The target is the Tol-pal system-associated acyl-CoA thioesterase from Pseudomonadota: MIGPFRYRVYWEDTDAGGVVYHARYLHFFERARSDWLRAMGYPQSALQERENRLFVVRRMRLDFIAPARLEDELAVVVGVEHLRAASLTFDQALLRGDDCLCRARVEVACLRASDFRPVRLPANLRTAIDGRLEPDETSTPNRKESRQQ

The starting design was a 76-residue minibinder: GYMEYSFYGGMTKKQMLDLMKKMLKRYGKKNPKAAKVLKALIKAAENMSEKEFEYEYSHLMFALIEILDEAEDDDQ

The site spanned target strands carrying V56, R58 and A109, and two target loops, around R84 to A86 and F116 to R120. It mixed nonpolar patches with arginines. The binder's third helix supplied most contacts, with others from its first helix, first strand and loops.

All structures and outcomes here came from comparing computed models of the interface, with nothing measured. Each variant was built on, and judged against, the best design so far, called the template.

Y5->I/D69->Q changed a strand tyrosine with no steady contact and a third-helix aspartate that paired with target R84 and hydrogen-bonded to target A85, A86 and S87. The predicted loss was large, and no reliable binding arrangement emerged. Glutamine may be too long for that hydrogen-bond network, though either substitution could be responsible.

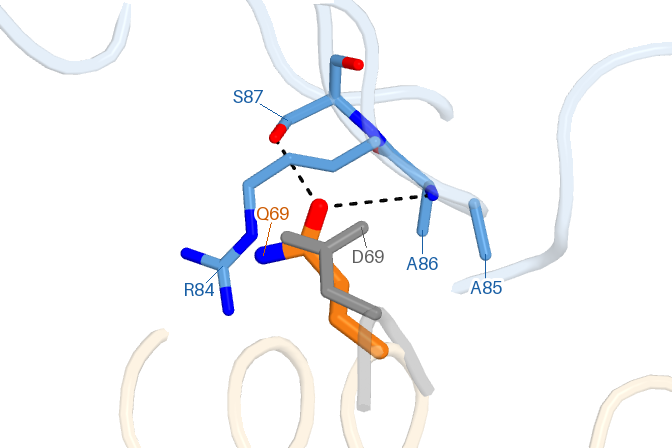
D69->Q beside target R84 to S87, with the old side chain gray, the new one orange and target residues blue. Throughout, dashed lines are the polar contacts of just the one model drawn; some don't hold up in repeat predictions, and the text doesn't count them.

G1->D/Y2->R altered the binder's tip, where G1 had no regular partner and Y2 lay against target H27 and E30. Predicted binding was essentially unchanged, so the template stayed. Both new residues only grazed the target, and a new salt bridge from binder E4 to target R33 may have offset lost packing.

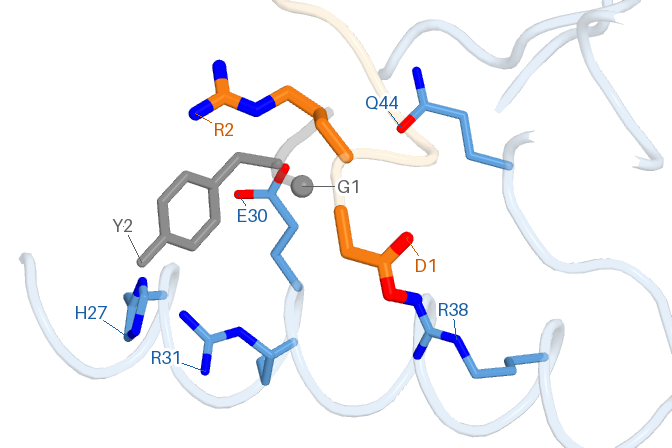
G1->D/Y2->R with target H27, E30 and Q44.

In G9->N/L19->N/D69->N, loop residue G9 had been free of steady contacts, first-helix L19 had rested on target R117 and P118, and D69 had held target R84 to S87. The combination was predicted to stabilize the complex and became the template. N9 found no partner, N19 still met target R117, and N69 kept the hydrogen bonds without the salt bridge. Asparagine matches aspartate's length, suggesting that fit matters more than charge at position 69, but the gain cannot be assigned to one substitution.

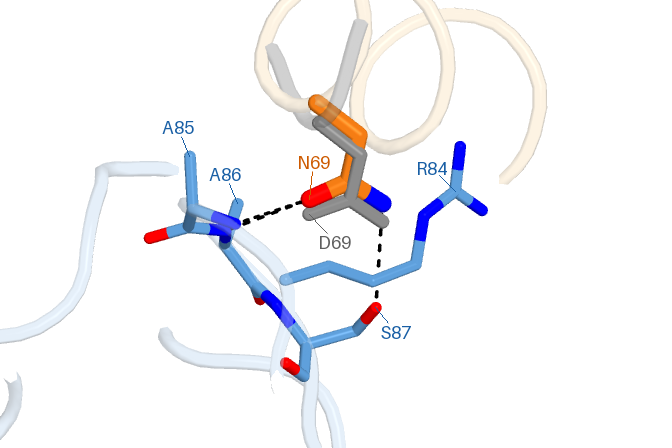
D69->N next to target R84, A85, A86 and S87.

Y2->V/S6->E/N19->L replaced Y2, now against target L54, S6, which brushed target V56, and N19, on target R117. Predicted binding was reduced. The binder shifted, setting V2 on target R59 and R61 and leaving E6 unengaged, while L19 still touched target R117. New backbone hydrogen bonds to target M60 and L62 apparently did not repay packing lost at target A86, F116 and P118.

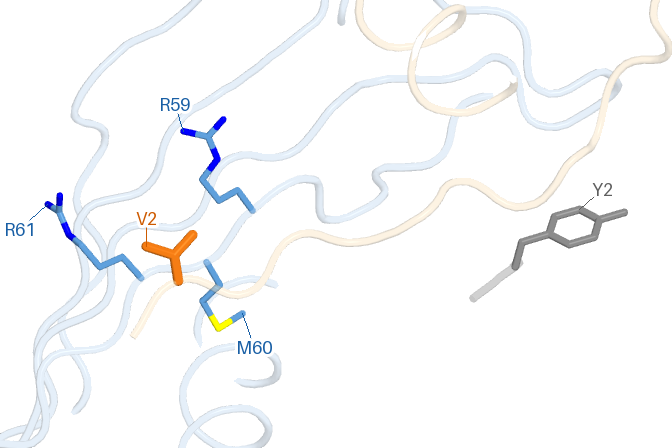
Y2->V near target R59 to R61, with the old binder overlaid on the new pose.

M11->L/M61->A/A71->K exchanged a loop methionine on target F116 and R117, a third-helix methionine on target L111 and P118, and an alanine just reaching target R120. This was predicted to be very harmful, and the binder could not be placed with confidence. Disturbing two nonpolar contacts at once is a plausible cause.

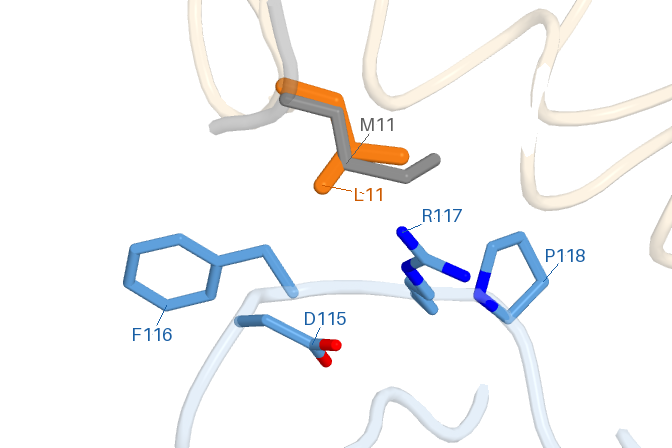
M11->L alongside target D115 to P118.

Next came Y5->L/I65->L. Y5 had skimmed target V57, while third-helix I65 sat among target A86, A109 and P118. The result was a predicted loss. L5 made no lasting contact. L65 kept those neighbors and added target S87, but the binder moved and lost hydrogen bonds at L68 and N69. Leucine's different branching may have reseated the helix.

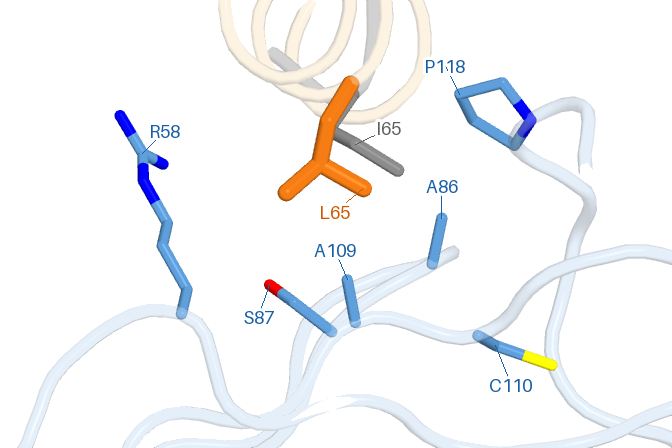
I65->L among target A86, S87, A109 and P118.

Y5->R/I65->N put polar residues at the same positions, one near target V57 and one on the nonpolar patch. The pair was predicted to destabilize the complex. R5 found no partner, while N65 hydrogen-bonded to the backbone of target A86 but no longer reached target P118. That bond was perhaps a poor trade for hydrophobic packing.

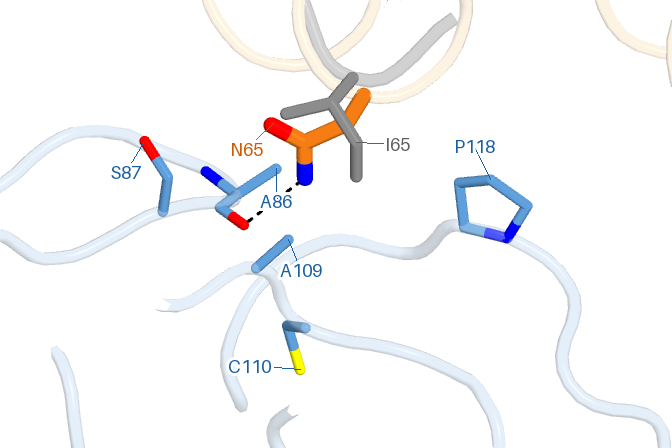
I65->N with target A86, A109 and P118.

N19->L/L68->V changed the asparagine on target R117 and a third-helix leucine that nestled against target A86, P118 and V119, its backbone bonded to target R120. Predicted binding fell. L19 retained its neighbor, but V68 touched only target A86, and the binder shifted. Valine is probably too short to bridge the two target loops.

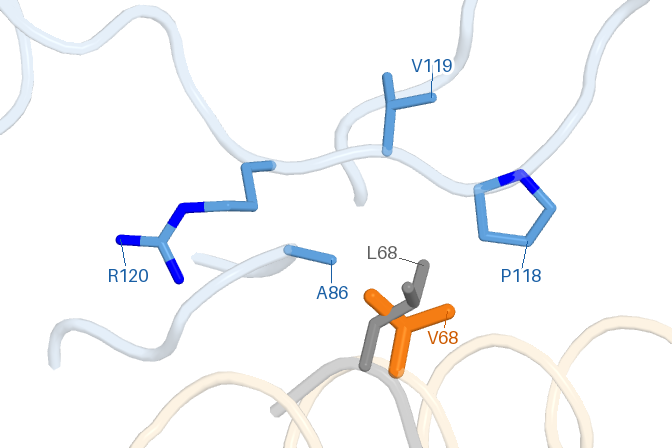
L68->V beside target A86 and P118 to R120.

On its own, N19->A trimmed the side chain lying on target R117. It was predicted to be harmful. A19 still touched that arginine, but binder L64 left target P118 and binder I65 left target A86. This isolated a preference for asparagine over alanine, possibly through an indirect effect on how the third helix sits.

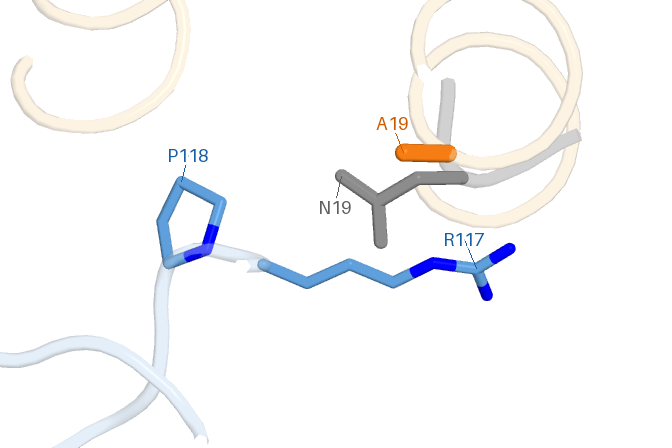
N19->A near target R117 and P118.

Y2->V/E72->L removed the tyrosine on target L54 and a loop glutamate that touched target A85 and paired with target R126. A predicted loss followed. V2 had no steady partner, and L72 leaned on target A85 and R120. The missing salt bridge may have contributed, along with hydrogen bonds lost by binder L68 and N69.

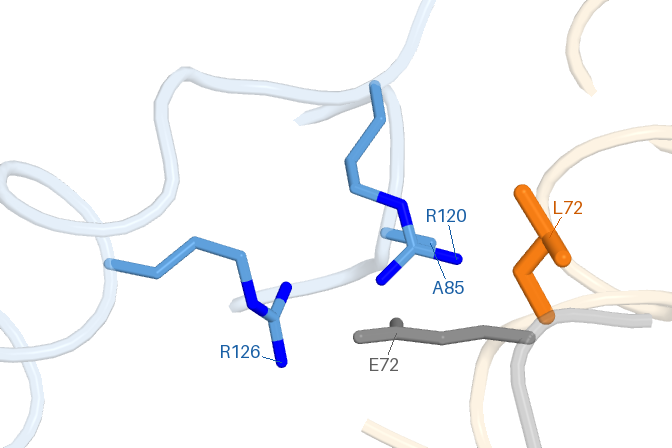
E72->L with target A85, R120 and R126.

K22->D/F62->W replaced a first-helix lysine close to the similarly charged target R117 and a third-helix phenylalanine on target R58. Predicted binding improved, and both were carried forward. D22 formed a salt bridge with target R117, while W62 covered target A109 as well as R58. Turning repulsion into attraction and enlarging the ring could each have helped.

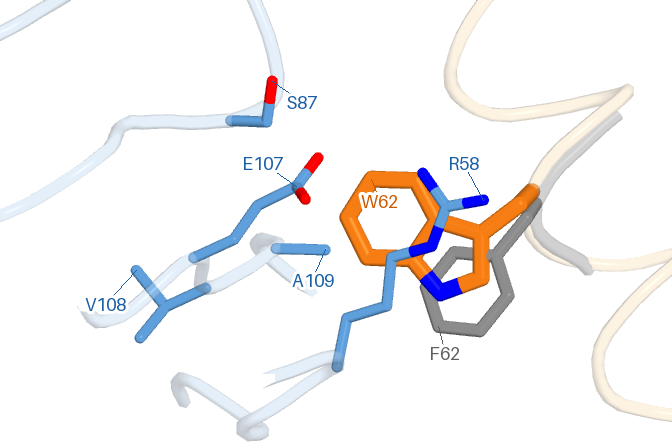
F62->W beside target R58, S87 and A109.

G10->V/E70->Y involved a loop glycine grazing target F116 and a third-helix glutamate paired with target R84. It was predicted to be harmless but was not kept. V10 remained a marginal contact, and Y70 had no steady one. New packing between binder N9 and target F116 may have balanced the lost salt bridge.

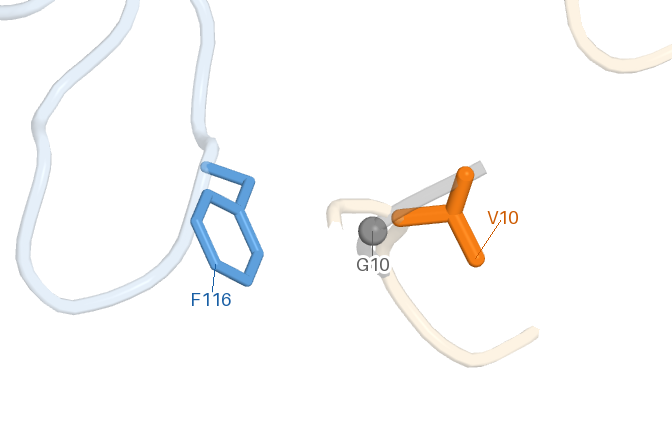
G10->V near target F116.

G10->R changed only that glycine at the edge of target F116. It was predicted to be helpful and joined the template. R10 itself hardly touched the target, so its own contacts do not explain the gain. Binder N9 again settled on target F116, this time with E70 intact, so replacing a flexible glycine may have steadied the loop.

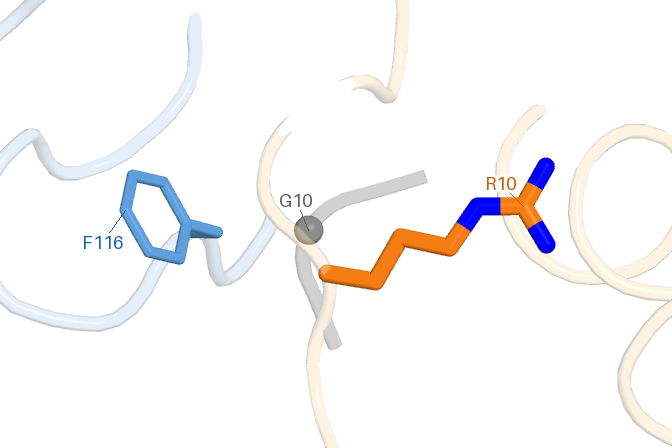
G10->R near target F116.

N19->Q/L68->M lengthened the side chain on target R117 and the one on target A86, P118 and V119. Predicted binding was sharply reduced. Q19 gained a hydrogen bond to target R117, and M68 kept its packing partners but lost the backbone bond to target R120. The binder shifted, shedding contacts at F7, L64 and N69, which probably outweighed the local gains.

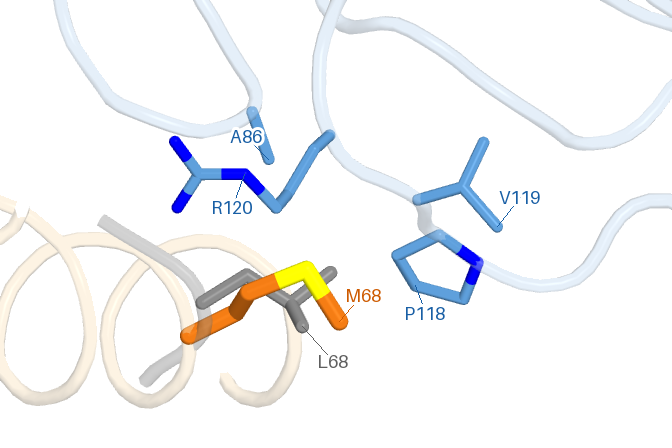
L68->M among target A86, P118, V119 and R120.

M11->V/L64->I altered the methionine spanning target F116 and R117 and a third-helix leucine on target P118. This was predicted to destabilize the complex strongly. I64 held its contact, but V11 reached only target F116, and binder F7 and N9 lost their packing. The loop may need methionine's reach, although isoleucine also suits a helix less well than leucine.

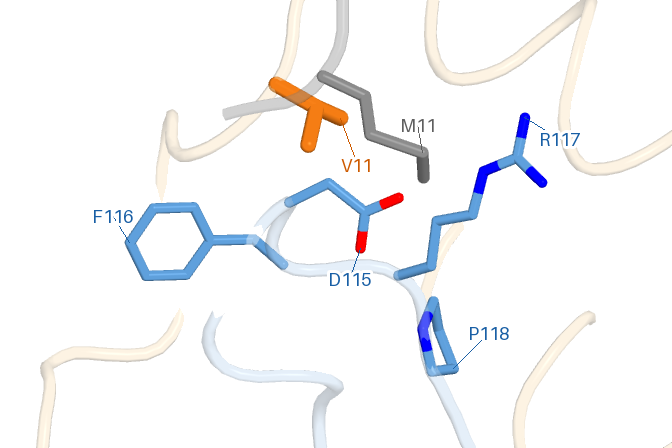
M11->V alongside target D115 to P118.

M3->I/H59->K/E72->L changed strand, helix and loop residues that had no steady target contact in this template. The set was predicted to be harmful. I3 brushed target F55 to V57, K59 stayed unengaged, and L72 lay on target R120. As with the earlier E72->L, binder L68 lost its backbone bond to that arginine, hinting that L72 disturbs it.

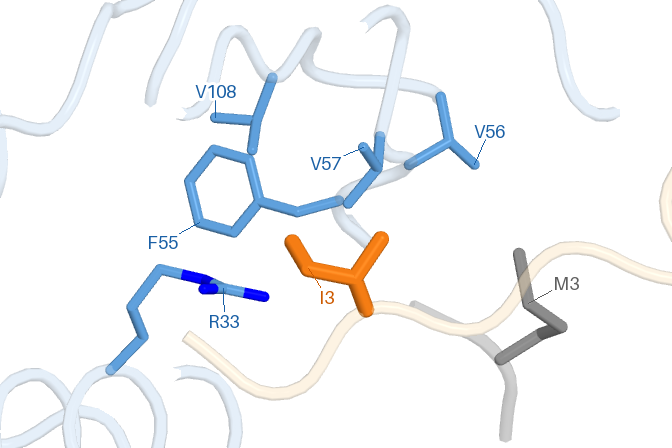
M3->I near target F55 to V57, with the old binder overlaid on the new pose.

N69->F/D73->T/Q76->K replaced the asparagine bonded to target A85 to S87, a tail aspartate paired with target R120, and a free terminal glutamine. The predicted loss was large, leaving no trustworthy placement of the binder. A bulky ring cannot supply asparagine's side-chain hydrogen bonds, and a less negative tail probably suits the target's arginines poorly.

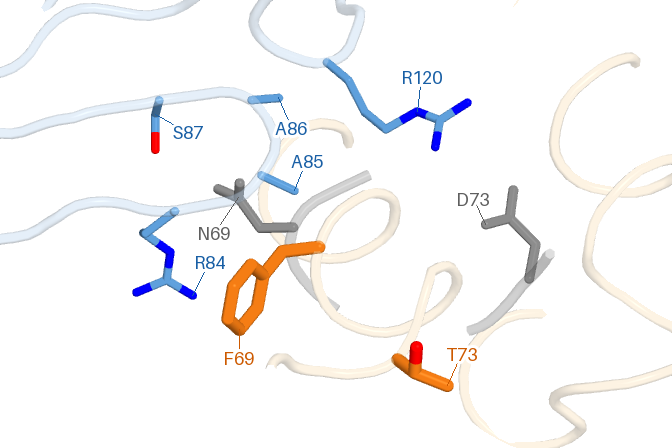
N69->F/D73->T with target R84 to S87 and R120.

F7->Y/L68->Q added polarity to a loop residue on target L111 and to the position between target A86, P118 and V119. Predicted binding dropped steeply. The binder moved, Y7 lost steady contact, and Q68 gave up target V119 and the backbone bond to target R120. Either polar group may be hard to accommodate on these nonpolar surfaces.

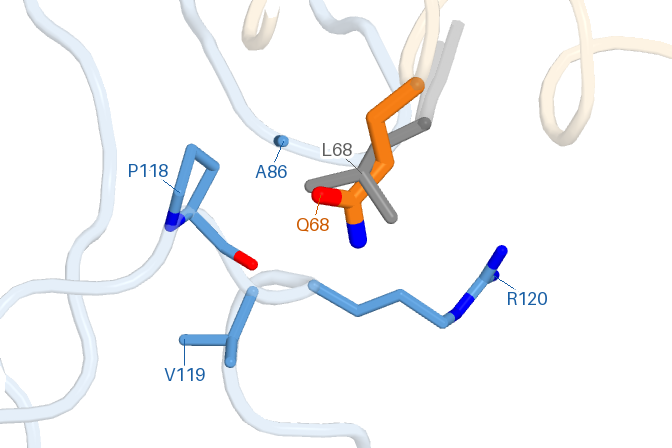
L68->Q beside target A86 and P118 to R120.

S6->D/N9->V changed two loop residues, one just touching target V56 and the other resting on target F116. It brought a predicted gain and was kept. D6 had no steady partner, while V9 offered target F116 a nonpolar surface that probably suits the ring. The binder's strand also engaged, with G1 bonding to the backbone of target L62, Y2 meeting target R59 and M3 meeting target L26. Similar strand contacts had accompanied a loss in Y2->V/S6->E/N19->L, so they may pay off only when the other packing survives.

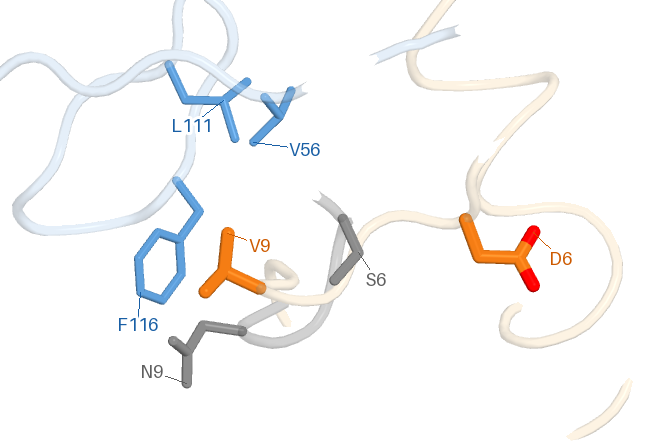
S6->D/N9->V with target V56, L111 and F116.

That variant was the best overall, with predicted binding greatly improved over the start. It carried S6->D/G9->V/G10->R/L19->N/K22->D/F62->W/D69->N: GYMEYDFYVRMTKKQMLDNMKDMLKRYGKKNPKAAKVLKALIKAAENMSEKEFEYEYSHLMWALIEILNEAEDDDQ

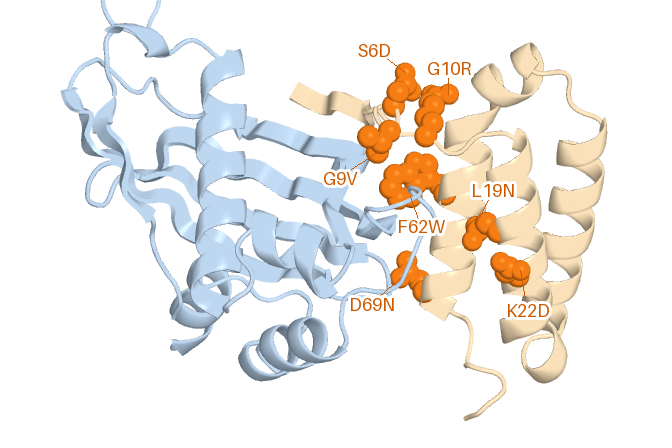
The final complex, with the target pale blue, the binder pale orange and side chains that differ from the start as orange spheres.

For this target, the predictions favor a helix that lays nonpolar side chains over target A86, A109, P118 and V119, using binder M61, L64, I65 and L68, with a large aromatic at 62 against target R58. Binder position 69 suits a short polar residue, such as asparagine, that can hydrogen-bond to target A85 to S87. Around this core, they favor acids at binder 22, 66, 70 and 73 facing target R117, R84 and R120, and asparagine at 19. Nonpolar binder residues F7, V9 and M11 cover target V56, L111 and F116, arginine is preferred to glycine at 10, and the first strand pairs with the backbone of target R58 to L62.

The predictions discourage replacing binder M11, I65 or L68, even with similar side chains, as well as lengthening 69 or putting leucine at 72. Most of these lessons rest on combined substitutions and remain inferences. Across the variants, new contacts seldom improved predicted binding when they came at the cost of the helix's hold on the two target loops.